Mutating a minibinder against an Endozoicomonas kinase

How do you grip a surface that is partly oily and partly polar? This site on an Endozoicomonas kinase mixes leucines, valines and aromatic rings with arginines and exposed backbone. A binder must cover the oily parts while offering partners to any polar groups it takes away from water.

Here is the target, possibly one domain of the kinase: MPLPIDEKWLYEPTELTQSSTPFLVIMMGLSGSGKSTASGMIAHEFQAAWVCADVVRKRLYGLRPEQSSKAAGLNIYSPAAHKKTFTQMGSLAHTLLESGYSVILDSAALRAIDRRQFIDIAKKLKTTCAIVYCKAQESTINKRLCNRLKKPGAASEATVDIMKQQLDWLEEPCSIDAPLLISLNTDHLFWQDELKRQLEHHGI

And here is our 76-residue starting minibinder: MPRFPRGPGISFRVYSALVFLDIFVDKGDKGLEDLAADLIASFTPEELERFEFKARVFPRKAVRRLLRKARRIASR

This is the structural model for those sequences.
């Protein structure tokens, strides 16, 4: 059925423009640190496909994004589940980048080995790669996580207790291991402007 | 070109689903079809309407297959 406003839209491309210079953004940070907001900003300003670890993890175990893994009696956060999730994310990123689409890997990516596997994909494909490390004060994270659990339909099941366990896994990124590292304090009012400025400065 | 032009306000979730659909149509990648279906299953009515509008440029059979898969996911 033709659209009512502008017939030429029927023949316009899908607004999907493949790039000869796609980029990879690896989100990093504790649950509640602002990663999802940063991911949305990057997707809006720079046009990138969003690949979310929470969604991929639930898919691997046959769950809908909003379905509770605890209610289903499944442990989807074991070390084996983590490895499967991140392997699949890497495979998806490889395919997307190879097809000329920029990618945001929205995950905690707390361990250096997890970040390195994504960086290696970008290196093999010779694509621009950045780590966006989101940080916030623990009190801010606690408030965000409590408010999130009150909302229906979220894929993330993160609690304050899970965030505190994540602190034990956190390996601070090292300049040797990171192709471009953007560290953000999402407590600060203008952090989104800072993120945009740094990405543009580095050719994203 | 160093980066994509700015889009006119399409949500990043709808954009991602369209990208996944494009590659599925081109290459048959089942992982991206599944990811698209997962995203679409979580769409608001506004996101779904926008996705269906933009997806009209793809083969009708592929879009219908994806939407049926997403509806099965959303139904429980």
């Amino acid at each position: 059925m033709p659209l009512p406003i502008d017939e030429k839209w029927l023949y316009e491309p899908t607004e999907l423009t493949q790039s000869s210079t796609p980029f990879l953004v690896i989100m990093m940070g504790l649950s509640g640190s602002g990663k999802s907001t940063a991911s949305g900003m990057i997707a809006h300003e720079f046009q990138a496909a969003w690949v979310c670890a929470d969604v991929v993890r639930k898919r691997l175990y046959g769950l809908r994004p909003e379905q509770s893994s605890k209610a289903a009696g499944l442990n989807i956060y074991s070390p084996a589940a983590h490895k499967k999730t991140f392997t699949q994310m890497g495979s998806l990123a490889h395919t997307l980048l190879e097809s000329g689409y920029s990618v945001i890997l929205d995950s905690a990516a707390l361990r250096a080995i997890d970040r390195r596997q994504f960086i290696d994909i970008a290196k093999k494909l010779k694509t621009t790669c950045a780590i966006v490390y989101c940080k916030a004060q623990e009190s801010t994270i606690n408030k965000r996580l409590c408010n999130r659990l009150k909302k229906p339909g979220a894929a993330s099941e993160a609690t304050v207790d899970i965030m505190k366990q994540q602190l034990d896994w956190l390996e601070e990124p090292c300049s040797i291991d990171a192709p471009l590292l953007i560290s953000l304090n999402t407590d600060h009012l203008f952090w989104q402007d800072e993120l945009k400025r740094q990405l543009e400065h580095h050719g994203i | 070109m160093p980066r994509f032009p700015r889009g006119p306000g399409i949500s990043f979730r709808v954009y991602s689903a369209l990208v996944f659909l494009d590659i599925f149509v081109d290459k048959g990648d089942k992982g991206l079809e599944d990811l698209a279906a997962d995203l679409i299953a979580s769409f608001t009515p506004e996101e779904l309407e926008r996705f269906e509008f933009k997806a009209r440029v793809f083969p009708r059979k592929a879009v219908r297959r994806l939407l049926r898969k997403a509806r099965r996911i959303a139904s429980r």

However plausible they look, all the structures and binding effects here are computed, not measured. Each round mutates the working design, meaning the best so far, and is compared with it.

1. We begin with Y15M, which is predicted to associate with the target far less readily than the starting design. Tyr15, on the binder's first helix, rests against target Leu16, Gln47 and Ala48. With methionine, the binder cannot be placed reliably, so perhaps a flexible chain is a poor substitute for the broad ring. We keep tyrosine.

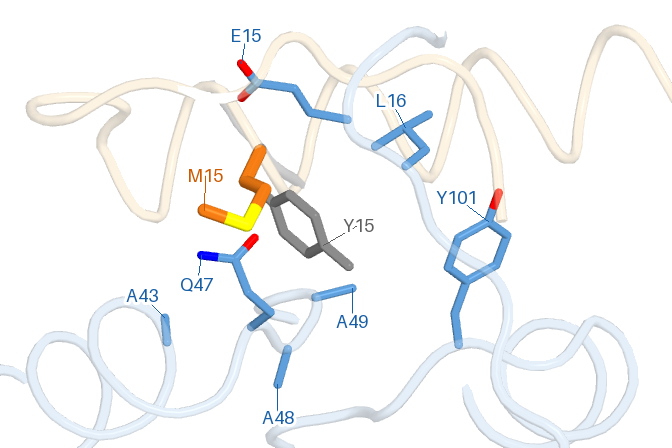
Y15M overlaid on the earlier pose, with the old side chain gray, the new one orange, and target residues including Leu16, Gln47 and Ala48 blue. Throughout, dashed lines are the polar contacts of just the one model drawn; the discussion ignores those that don't recur across predictions.

2. The F12S variant is about equal to the working design in predicted binding. In the first helix, Phe12 covers target Gly40, Ala43 and Trp50, whereas serine reaches only Ala43. But the binder shifts, losing some other contacts while bringing its Pro2 and Arg3 to target Tyr101, which may compensate. Phenylalanine stays.

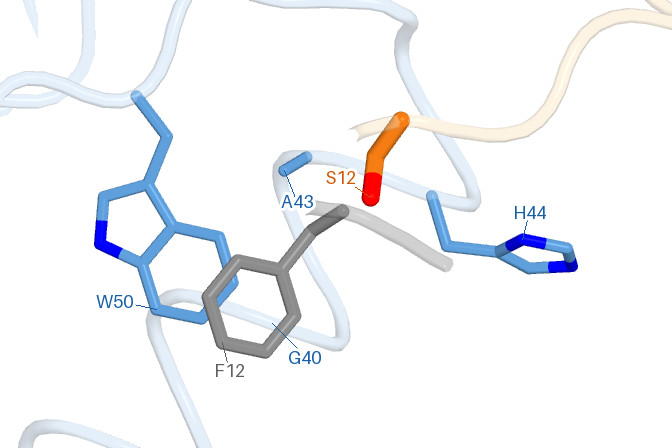
F12S beside target Gly40, Ala43, His44 and Trp50.

3. Predicted binding by K27N trails the working design's by a wide margin. Lys27, also in the first helix, hydrogen-bonds to target Ser99, while the variant has no dependable bound structure. Asparagine is shorter and uncharged, and may not span the gap. We keep lysine.

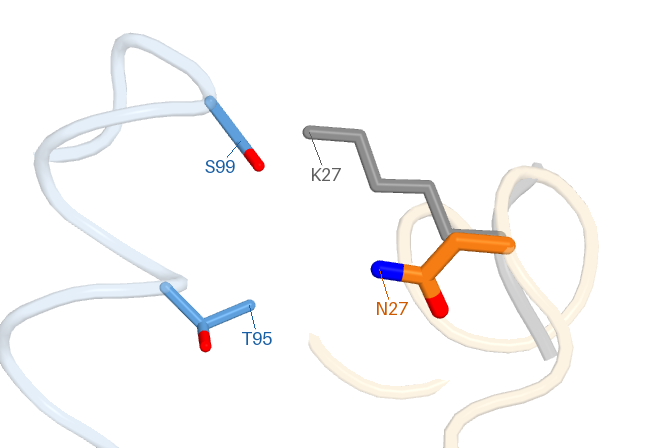
K27N overlaid on the earlier pose, near target Thr95 and Ser99.

4. With L35V, the binder is expected to associate far less readily. Leu35 reaches from the second helix to target Val51, and with valine no convincing complex emerges. Valine's shorter reach could be responsible, as could its lower preference for helices. Leucine stays.

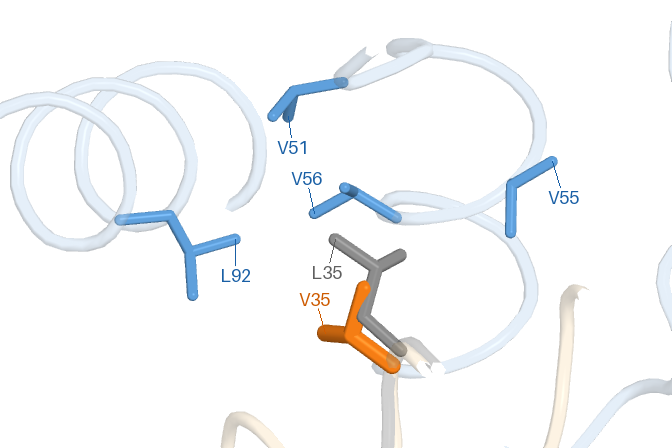
L35V overlaid on the earlier pose, among target Val51, Val55, Val56 and Leu92.

5. The I23W variant is predicted to be a far weaker binder. Ile23, in the first helix, nestles among target Leu96, Ser99 and Tyr101. Tryptophan leaves the binder's placement uncertain, probably because its double ring is too large for that space. We discard it.

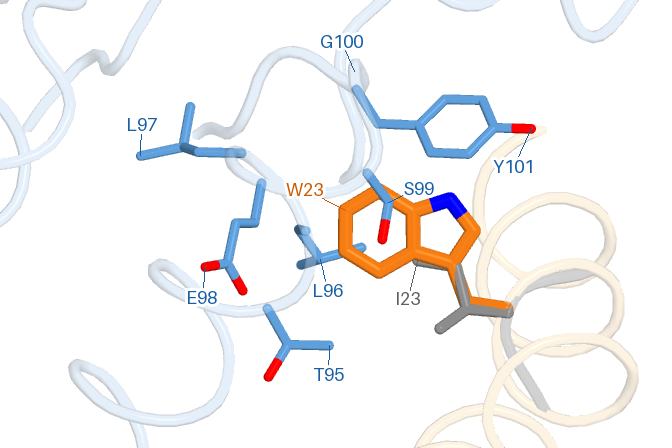
I23W overlaid on the earlier pose, by target Leu96, Ser99 and Tyr101.

6. Computed binding by G7I far surpasses that of the working design. Gly7, in the binder's opening loop, has no lasting target contact, but Ile7 hydrogen-bonds through its backbone to target Gln47. The binder shifts, so that its Pro2 meets target Gly100 and Tyr101, and its Arg3 backbone bonds to that tyrosine. In exchange, binder Tyr15 and Leu18 leave target Leu16, and binder Leu35 leaves target Val51. Why would a side chain alter backbone bonding? Plausibly, replacing flexible glycine steadies the loop in a useful shape. We carry G7I forward.

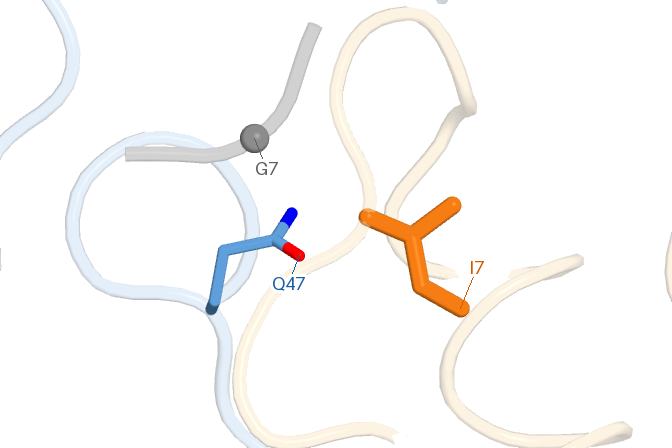
G7I near target Gln47, with the old binder overlaid on the new pose.

7. Next comes F4K, predicted to associate less readily than our new working design. In that same loop, the Phe4 backbone bonds to target Tyr101, whereas Lys4 holds no steady contact. The binder moves, and its Pro2 and Arg3 also let go, although its Tyr15 and Leu18 regain target Leu16. An aromatic side chain may help position the loop. We keep phenylalanine.

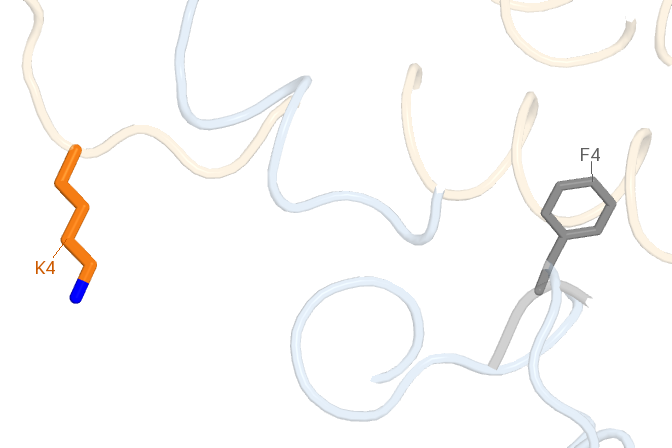
F4K, with the old binder overlaid on the new pose and no target residue near enough to draw.

8. The V14A+F58L variant is modelled as a stronger binder. Neither position 14, in the first helix, nor position 58, in a loop, touches the target consistently before or after. Elsewhere, binder Ile10 and Phe12 gain contact with target His44, and binder Val19 with target Ala49, while binder Ile23 loses target Leu96. The effect looks indirect, and we cannot credit either mutation alone. Both go forward.

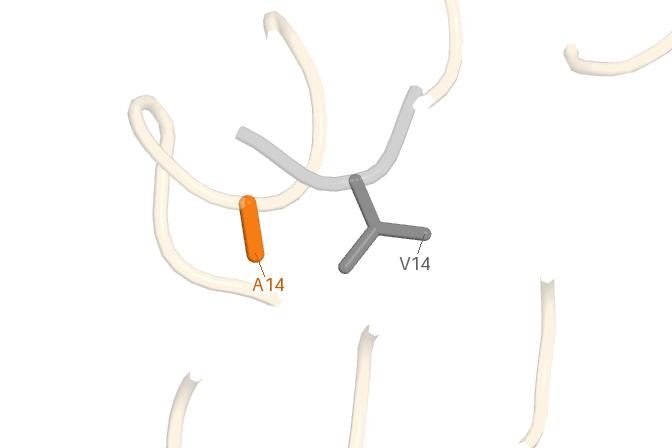
V14A, with no target residue near enough to draw.

9. Predicted binding by R50Q resembles that of the working design. Neither arginine nor glutamine at this third-helix position engages the target steadily, which may be why removing the charge matters little. Arginine stays.

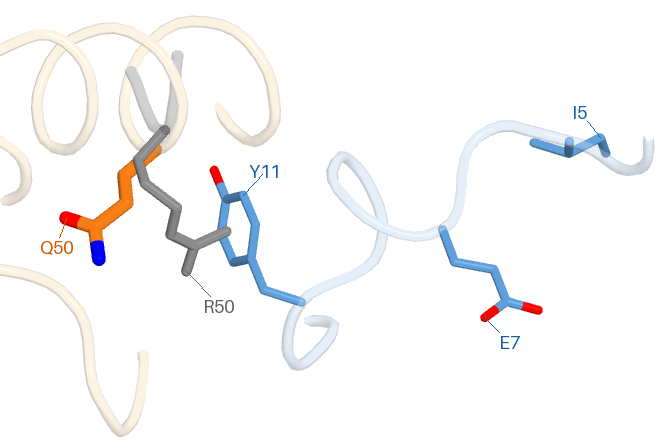
R50Q with target Ile5, Glu7 and Tyr11.

10. With D34W, the binder is expected to associate about as readily as before. Both side chains lie against target Arg59 from the second helix. An aromatic face can suit arginine, as a negative charge can, but the exchange shows no clear advantage. We keep aspartate.

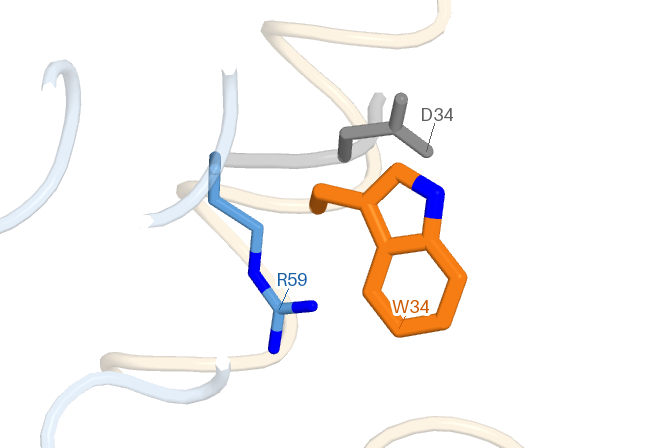
D34W beside target Arg59.

11. The F20W+I23N variant is computed to be a much weaker binder. In the first helix, Phe20 touches target Val51 and Leu96, and Ile23 touches target Ser99 and Tyr101. The variant yields no trustworthy pose. Crowding by tryptophan, polar asparagine in an oily spot, or both could explain it. We take neither.

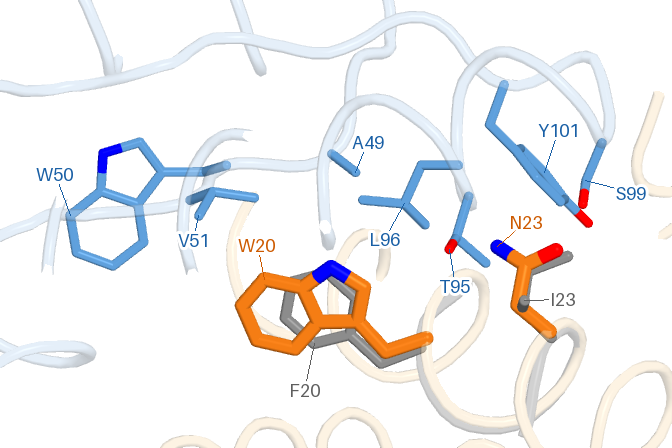
F20W+I23N overlaid on the earlier pose, near target Val51, Leu96, Ser99 and Tyr101.

12. Predicted binding by I23V surpasses that of the working design. Valine keeps isoleucine's contacts with target Ser99 and Tyr101, and restores the one with Leu96. It is still branched and hydrophobic, but one carbon smaller, which may let the first helix settle more snugly. We carry I23V forward.

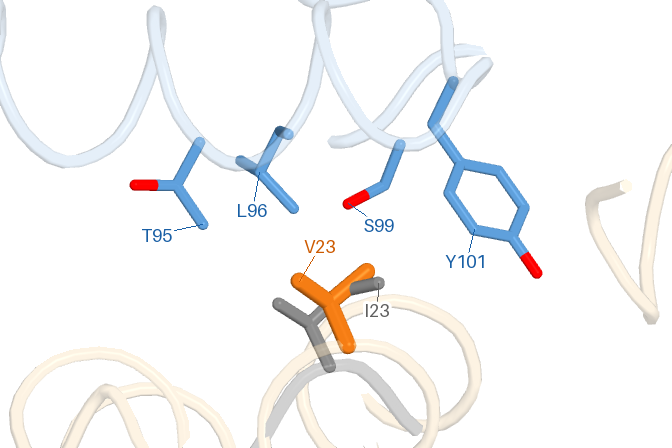
I23V among target Thr95, Leu96, Ser99 and Tyr101.

13. The F4W variant is predicted to associate about as readily as the working design. Tryptophan preserves the loop's backbone bond to target Tyr101, although binder Asp22 stops leaning on that residue. Set beside the lysine result, this suggests that either aromatic ring can support the loop. Phenylalanine stays.

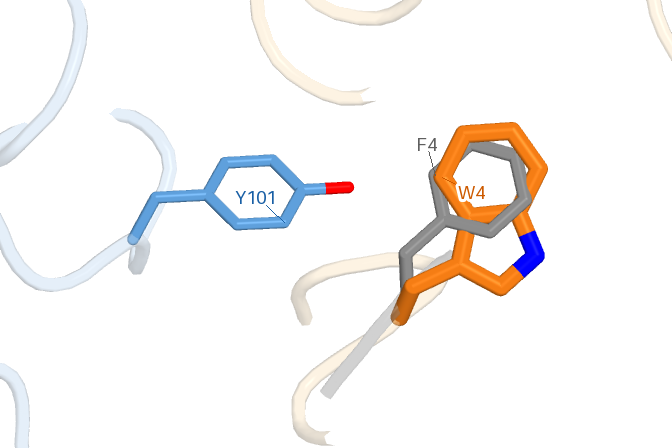
F4W beside target Tyr101.

14. The D38E+I73R variant is little different in computed binding. In the second helix, Asp38 touches target Val55 and Pro65 and forms a salt bridge with Arg59, whereas glutamate simply lies against target Lys58 and Arg59. Binder Asp34 now supplies the bridge. In the fourth helix, Arg73 lacks isoleucine's contact with target Arg64, which binder Arg76 also releases. Meanwhile, binder Arg13 and Leu39 pick up target Trp50 and Val55, respectively. Gains may offset losses, and we adopt neither mutation.

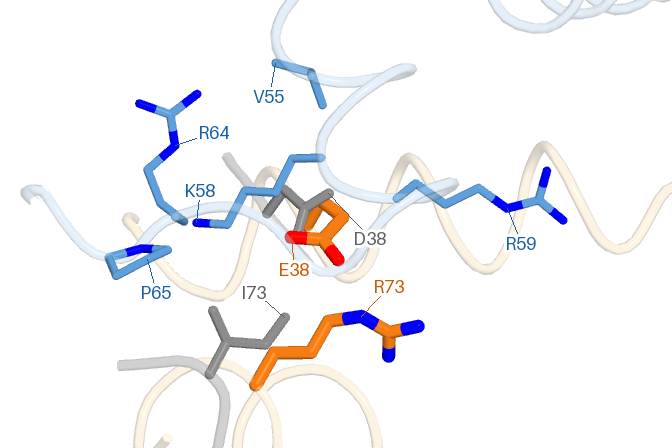
D38E+I73R with target Val55, Lys58, Arg59, Arg64 and Pro65.

15. Predicted binding by S16V+F53I falls far behind the working design's. Ser16, in the first helix, hydrogen-bonds to the backbone of target Trp50. Valine has no hydroxyl and makes no lasting contact. Position 53, in the third helix, has no steady contact either way. The binder shifts, and its opening loop loses target Tyr101. The missing serine bond is the likelier cause, though the pair does not isolate it. We drop both.

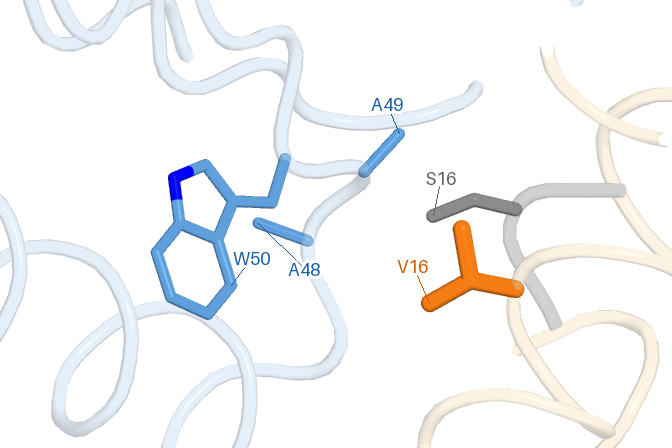
S16V beside target Ala48, Ala49 and Trp50.

Our best design overall is therefore G7I+V14A+I23V+F58L, with a confidently modelled interface and far better predicted binding than the start. Its sequence is: MPRFPRIPGISFRAYSALVFLDVFVDKGDKGLEDLAADLIASFTPEELERFEFKARVLPRKAVRRLLRKARRIASR

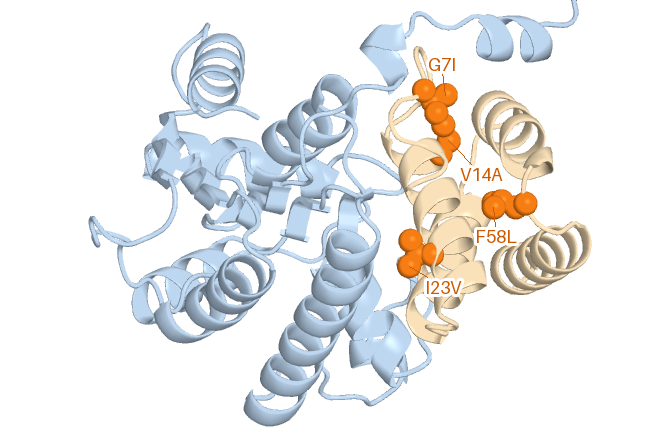
The whole final complex, with the target pale blue, the binder pale orange, and side chains that differ from the start as orange spheres.

So what does this target want? In the binder's first helix, the predictions favor tyrosine at 15 against target Gln47 and Ala48, a compact hydrophobe at 23 among target Leu96, Ser99 and Tyr101, and a long lysine at 27. On the less direct evidence of paired mutations, they also favor keeping Ser16 for its hydrogen bond and Phe20 for its oily contacts. In the second helix, they favor Leu35 against target Val51, with an acid at 34 or 38 pairing with target Arg59.

They also favor an opening loop whose backbone bonds to target Gln47 and Tyr101, with isoleucine at binder position 7 and an aromatic at 4. What they discourage is glycine at 7, lysine at 4, methionine at 15, bulk at 23, and shorter side chains at 27 and 35.